# Designing an antibody Fv against an SsgA family regulator

The target was an SsgA family sporulation/cell division regulator from Streptomycetaceae.

Target sequence: MRQSTLALRITYRVSFSFSLRLNCELSYRTDDPLAVTLLIGRTGLRPVRWVFGRDLLAEGMAARCGDGEVVIWPSRADGDGPAHFCLRIGDARTALFEIPAAPVAAWLDGTYAMVPRGTELEGADWNRLLQLAE

Starting Fv, with the heavy and light chains each numbered sequentially: VH: EVQLQQSGPDLVKPGASVKISCKTSGYTFTDYIIHWVKQSHGKSLEWIGGILPLFGDASYNQKFKDKATMTVDKSSSTGYMELRSLTSEDSAVYYCTRSKSAGFDGNVAAYWGQGTLVTVSS VL: DIQMTQTTSSLSASLGDRVTITCSASQGISNVLNWYQQKPDGTVKLLIYYTSNLQSGVPSRFSGSGSGTDYSLTISNLEPEDIATYYCQQGYRSPQTFGGGTKLEIK

Predicted starting complex, target first:
Amino acid sequence: MRQSTLALRITYRVSFSFSLRLNCELSYRTDDPLAVTLLIGRTGLRPVRWVFGRDLLAEGMAARCGDGEVVIWPSRADGDGPAHFCLRIGDARTALFEIPAAPVAAWLDGTYAMVPRGTELEGADWNRLLQLAE
Amino acid sequence: EVQLQQSGPDLVKPGASVKISCKTSGYTFTDYIIHWVKQSHGKSLEWIGGILPLFGDASYNQKFKDKATMTVDKSSSTGYMELRSLTSEDSAVYYCTRSKSAGFDGNVAAYWGQGTLVTVSS
Amino acid sequence: DIQMTQTTSSLSASLGDRVTITCSASQGISNVLNWYQQKPDGTVKLLIYYTSNLQSGVPSRFSGSGSGTDYSLTISNLEPEDIATYYCQQGYRSPQTFGGGTKLEIK
């Protein structure tokens, strides 16, 4: 099992005039190869954790993508500022995050070097799973 | 019912610090922003900052970034604001407020504490 | 910072009157404008949020309107309990800012 992590500062957009700059961590584990985890408040407190698809993140950074609970789309914070993407979690009471695109893209490339797209289940024990079905 | 009960008035010396408490009840403490507002005598209201107890992170008006520190205690559902290096300009009534939501209405101060008078004198 | 201006600092009116209090912003605030009532004893209540939405428990004689930079609060039938100072607040851009207040007195 291998793990890759990325520490980030992100913006939580609460309302028009209230936002929070939060420290967070993205993580990827080769024993859960389809998913990435976003963790906020990891130090000694009860952290907030979201799990979503690695491919969803990669696709959403290029064009709006997602289902009802997690939606990802590219965005710009300012005209001259670095590129961002937005992450919306939840339905009616959404948490909206603005996340810098460049470090996440580089980190994702690293995760795809560890476990290439479409190979995530090659190490799965299909024979053992089929035996349980008997 | 939602209630915000602030600590009583303080008379303090220049250069000292004061910590104002805002004990909340009647709602889920982590789910709403606590904002702090200053009202100097004969002047308007000024937004100091807001804190979201869920994360414990705060956002400050730049004017107050070096003056105020906001914290929360989740176990007692209480917000705090500490003012440091007090001068006569810090003499004011200070209010805590609860936001209408932690969403798009998060800038709306739906409920207000009774206010805490801080008087800085020698 | 967005400056909020209430040019009328004090206003006198008779019971039963229709009273309008105005508030202007130094730039457009996209209707993200709230109104608060501060009683003489210092208690503060939300009246109107986002220009025209009446907060729960606030009497229907209170209403708000406006757009762009110009906003108003109207009290349609002035009552003795309406003796207070009224503040507008923009929540469109950080830092949130308040108007200077309009003190309402009854003749």

All structures and changes in binding described here were predicted by computation, and none was checked by experiment.

## 1. Heavy L52I

We begin in CDR-H2, where heavy L52I ranked far worse than its parent, the starting design, which was kept. The leucine had rested against target Y12 and L20, but with isoleucine the complex could not be modelled reliably. These side chains are equal in size and similarly hydrophobic, so why should the swap matter? Isoleucine branches closer to the backbone, and that shape may have fitted poorly here.

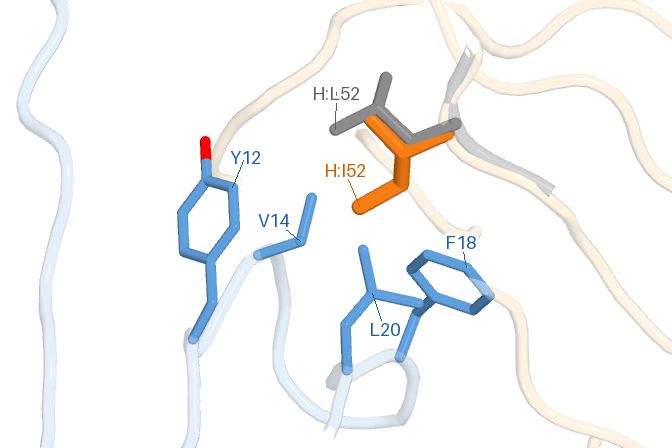
Heavy L52I, overlaid on the parent's pose near target Y12, V14, F18 and L20, with the old side chain in gray, the new one in orange and target residues in blue. Here and below, any dashes link polar atoms that lie close in one sampled model; the description keeps to bonds found in a majority of the models.

## 2. Light S94H

Light S94H, in CDR-L3, gave a poorer predicted binder and was dropped. Serine and histidine both only grazed target S17. The difference appeared on the other chain, where heavy S59 lost its hydrogen bond to the backbone of target S19. Perhaps the larger ring nudged the interface without offering anything in return.

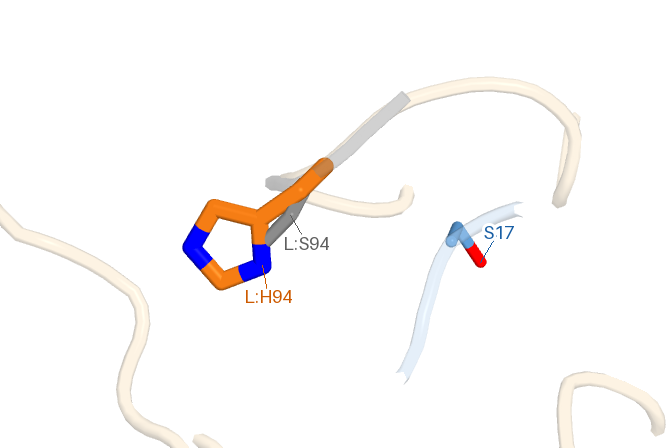
Light S94H beside target S17.

## 3. Heavy G106S, light G91D and light Y92F

Together, heavy G106S in CDR-H3 and light G91D and Y92F in CDR-L3 ranked about level with the parent, so none was retained. Light G91 had hydrogen-bonded through its backbone to both the backbone and the side chain of target S17. Aspartate gave up the backbone-to-backbone bond but added one from its own side chain. Light F92 lay against target F16 as the tyrosine had, while heavy position 106 lost its faint touch on target S15.

Elsewhere, heavy F104 picked up target L96, and heavy N107 settled against target S15. Gains and losses may simply have cancelled.

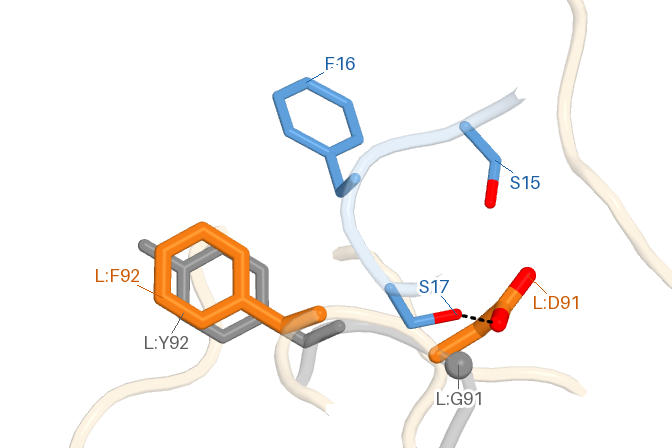
Light G91D and Y92F with target S15, F16 and S17.

## 4. Heavy D31G, heavy D57T and light G91S

The combination of heavy D31G, heavy D57T and light G91S was a much poorer predicted binder and was discarded. In the parent, heavy D31 in CDR-H1 had no lasting contact with the target, heavy D57 in CDR-H2 lay against target L20 and L22, and light G91 hydrogen-bonded to target S17. The variant had no dependable pose. Disturbing either of those contact sites could have been costly, but we cannot single out one substitution.

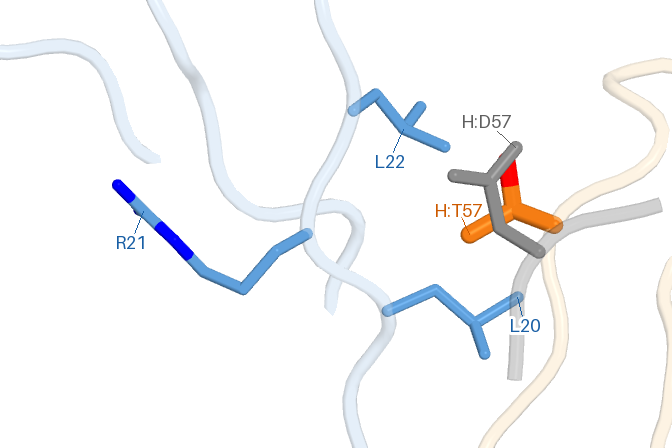
Heavy D57T near target L20, R21 and L22.

## 5. Heavy G50R

With heavy G50R in CDR-H2, the design ranked far worse, and the parent stayed. The glycine had only brushed target F18, and the arginine variant yielded no trustworthy pose. Notice the surroundings, though: heavy I33, H35, W47 and S59 all pressed on that same target ring. Glycine probably left it room that a long side chain would take away, and a charge would be unwelcome beside it too.

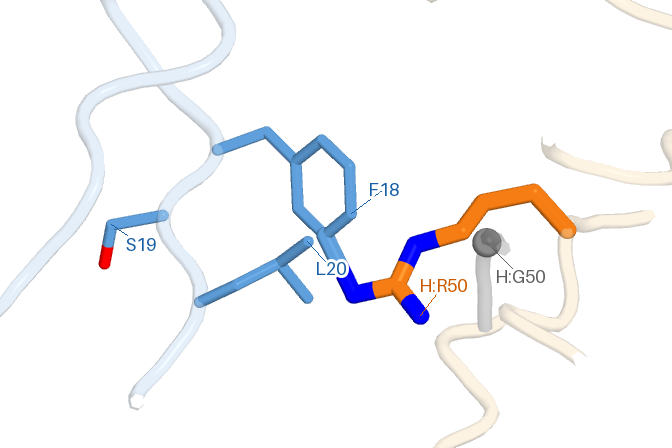
Heavy G50R with target F18, S19 and L20.

## 6. Heavy F104N

Heavy F104N, in CDR-H3, left the ranking essentially unchanged and was not carried forward. F104 had formed a backbone-to-backbone hydrogen bond with target V14, whereas asparagine only skimmed target V14 and S15. Both an aromatic ring and a hydrogen bond disappeared at no clear cost, which suggests that this parent depended on neither.

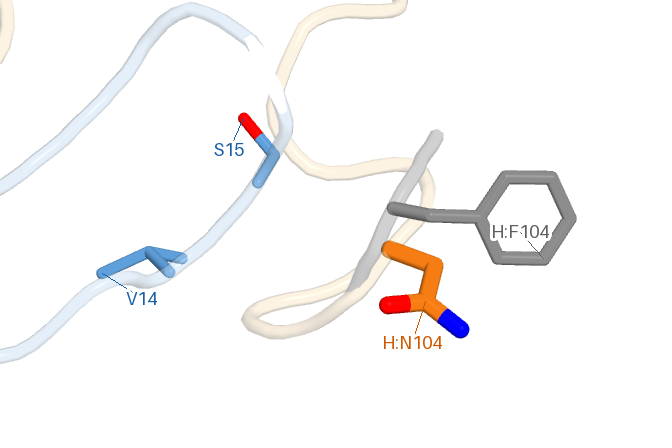
Heavy F104N next to target V14 and S15.

## 7. Heavy F55A

Back in CDR-H2, heavy F55A produced a far poorer predicted binder and was set aside. The phenylalanine had nestled among target Y12, L22, I40 and V48, a largely hydrophobic patch on the strands. With alanine, no convincing pose emerged. A methyl group cannot cover what a ring covers, so the substitution most likely removed an anchor of the interface.

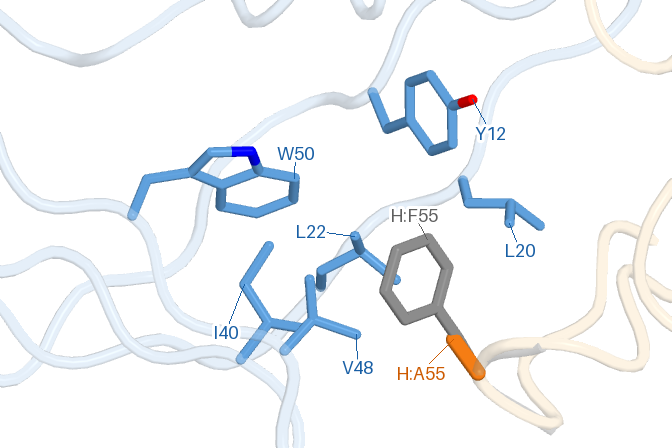
Heavy F55A, overlaid on the parent's pose among target Y12, L20, L22, I40, V48 and W50.

## 8. Heavy I33Y, F55W and G103T

Heavy I33Y, F55W and G103T, made together, ranked much worse, leaving the starting design as the parent. I33 in CDR-H1 had contacted target V14 and F18, F55 had occupied the hydrophobic patch we just saw, and G103 in CDR-H3 had lightly touched target V14 and S15. The variant could not be placed on the target with confidence. Every substitution added bulk at the interface, so crowding is a reasonable guess, although we cannot say where.

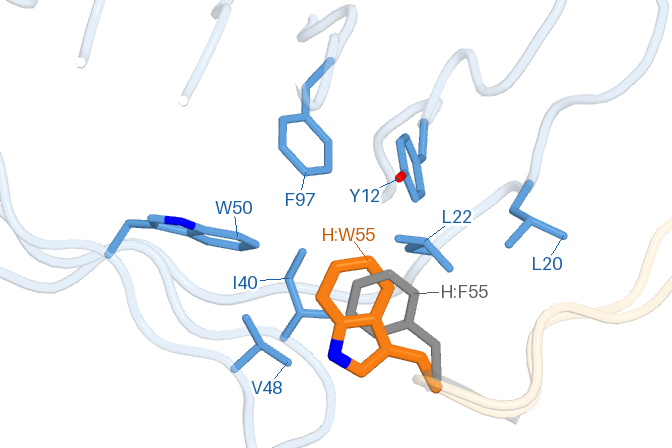
Heavy F55W, overlaid on the parent's pose among target Y12, L20, L22, I40, V48, W50 and F97.

## 9. Heavy N107D

Heavy N107D, in CDR-H3, made a better predicted binder, which became the new parent. Asparagine and aspartate each made only glancing contact with target S15 and S17, so the contacts do not explain the gain. The substitution kept the shape and added a negative charge. That might have suited a target stretch flanked by arginines, but no salt bridge was seen.

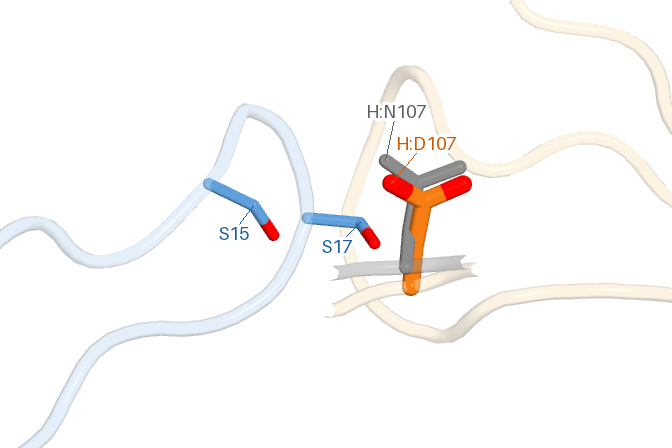
Heavy N107D near target S15 and S17.

## 10. Heavy A102P

In the same loop, heavy A102P ranked much like its parent and was not adopted. The alanine had been in loose contact with target Y12, V14 and R93, while proline leaned more firmly on R93 alone. The loop apparently tolerated the more rigid residue, but the firmer contact brought no predicted benefit.

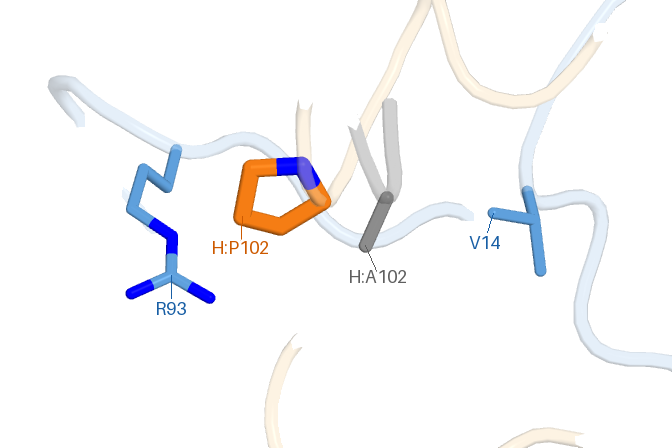
Heavy A102P with target V14 and R93.

## 11. Heavy I33V, heavy D57V and light I29V

The trio of heavy I33V, heavy D57V and light I29V ranked better, and all were carried forward. Heavy V33 kept the contact with target F18. Heavy D57 had, in this parent, rested on target L22 alone, and valine reached both L20 and L22. Light position 29, in CDR-L1, had no stable target contact before or after. Heavy F104 also gained packing against target R13, S15 and F16.

Putting a hydrophobic side chain against leucines, in place of a carboxylate that prefers water, is an appealing explanation. But heavy D57V was never tested alone, so the credit belongs to the set.

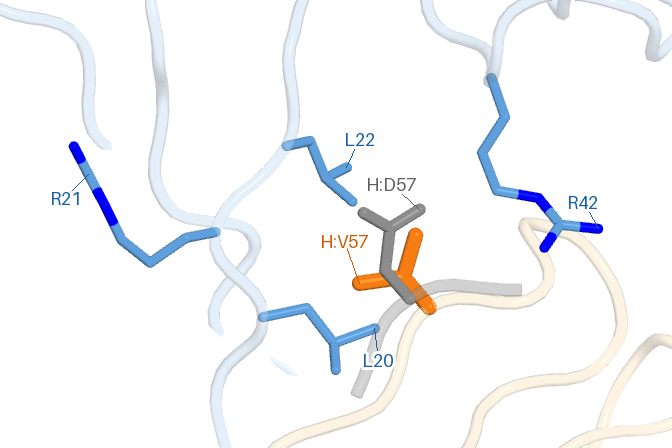
Heavy D57V with target L20, R21, L22 and R42.

## 12. Heavy L54F

Heavy L54F, in CDR-H2, was a better predicted binder and took over as the parent. The leucine had made no consistent contact, but the phenylalanine lay against target R42 and V48. An aromatic ring can pair well with both an arginine side chain and a hydrophobic one.

Now look at its neighbour. Heavy F55 let go of target V48, gained R42, and hydrogen-bonded through its backbone to both the backbone and the side chain of target T43. The gain plausibly came from extending the interface onto this target loop.

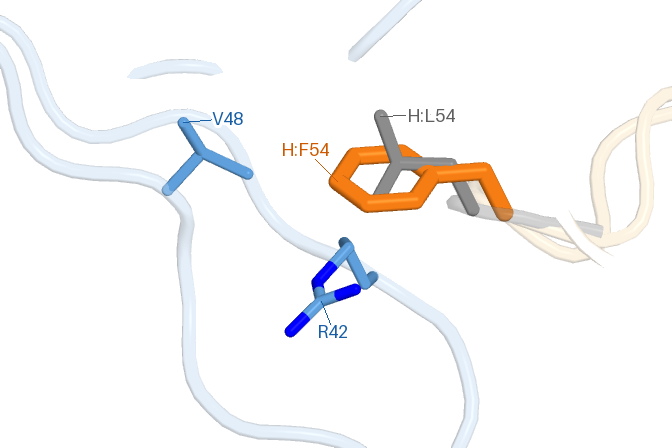
Heavy L54F with target R42 and V48.

## 13. Light Y92F

On its own, light Y92F ranked no differently to speak of, and the tyrosine stayed. Either CDR-L3 ring sat against target F16. As in step 3, the contact survived without the hydroxyl, which suggests that the ring was the useful part.

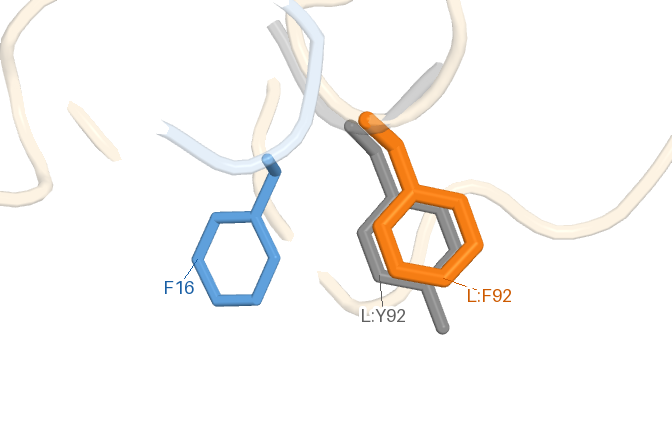
Light Y92F beside target F16.

## 14. Heavy G50L

Heavy G50L ranked far worse than the parent and was rejected. Where glycine had scarcely met target F18, leucine packed against it, but heavy V33, H35 and W47 all lost their hold on that ring. New contacts from heavy L52 to target V14, and from the heavy F55 backbone to target R42, did not compensate.

Recall the arginine in step 5. Charged and hydrophobic replacements both fared badly, which points to size as the problem: glycine seems to have left the space that target F18 needed.

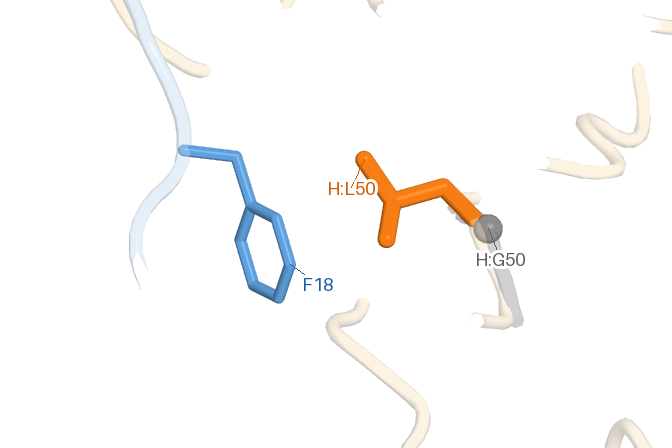
Heavy G50L near target F18, with the parent overlaid on the variant's pose.

## The final design and what the target wants

The best design was the one from step 12, carrying heavy I33V, L54F, D57V and N107D and light I29V. It was a far better predicted binder than the starting Fv, with a confidently modelled interface.

Final sequence: VH: EVQLQQSGPDLVKPGASVKISCKTSGYTFTDYVIHWVKQSHGKSLEWIGGILPFFGVASYNQKFKDKATMTVDKSSSTGYMELRSLTSEDSAVYYCTRSKSAGFDGDVAAYWGQGTLVTVSS VL: DIQMTQTTSSLSASLGDRVTITCSASQGVSNVLNWYQQKPDGTVKLLIYYTSNLQSGVPSRFSGSGSGTDYSLTISNLEPEDIATYYCQQGYRSPQTFGGGTKLEIK

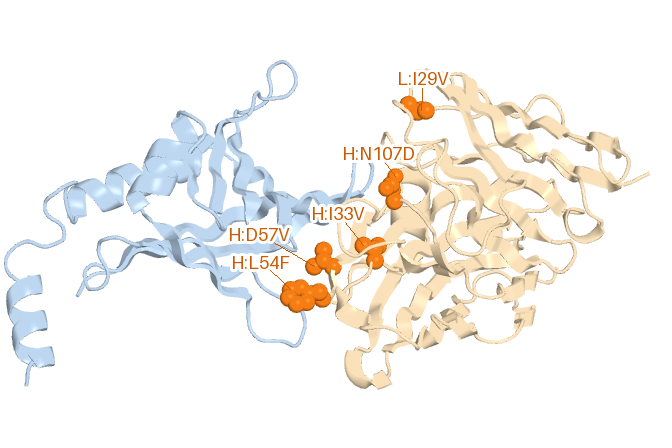
The whole final complex, with the target in pale blue, the binder in pale orange and the side chains that differ from the start as orange spheres.

So what should we take away? First, the predictions favored an open cradle for target F18, lined by heavy V33, H35, W47 and S59, with glycine at heavy 50.

Second, they favored well-fitted hydrophobic side chains in CDR-H2: leucine at heavy 52 for target Y12 and L20, phenylalanine at heavy 55 for target Y12, L22 and I40, and another phenylalanine at heavy 54 for target R42 and V48. Valine at heavy 57 covered target L20 and L22, though its support came only from a combined step.

Third, the favored design had hydrogen bonds around those contacts. Light G91 held target S17, heavy S59 held the backbone of target S19, and target T43 was engaged by the backbones of heavy F55 and G56 and by framework residue heavy K74. Target F16 met light V32 and an aromatic ring at light 92, where tyrosine or phenylalanine served. Aspartate was preferred to asparagine at heavy 107, for unclear reasons, while heavy 102 and 104 tolerated the changes tried.

Finally, the predictions argued against bulk at heavy 50, isoleucine at heavy 52, removing the ring at heavy 55 and histidine at light 94.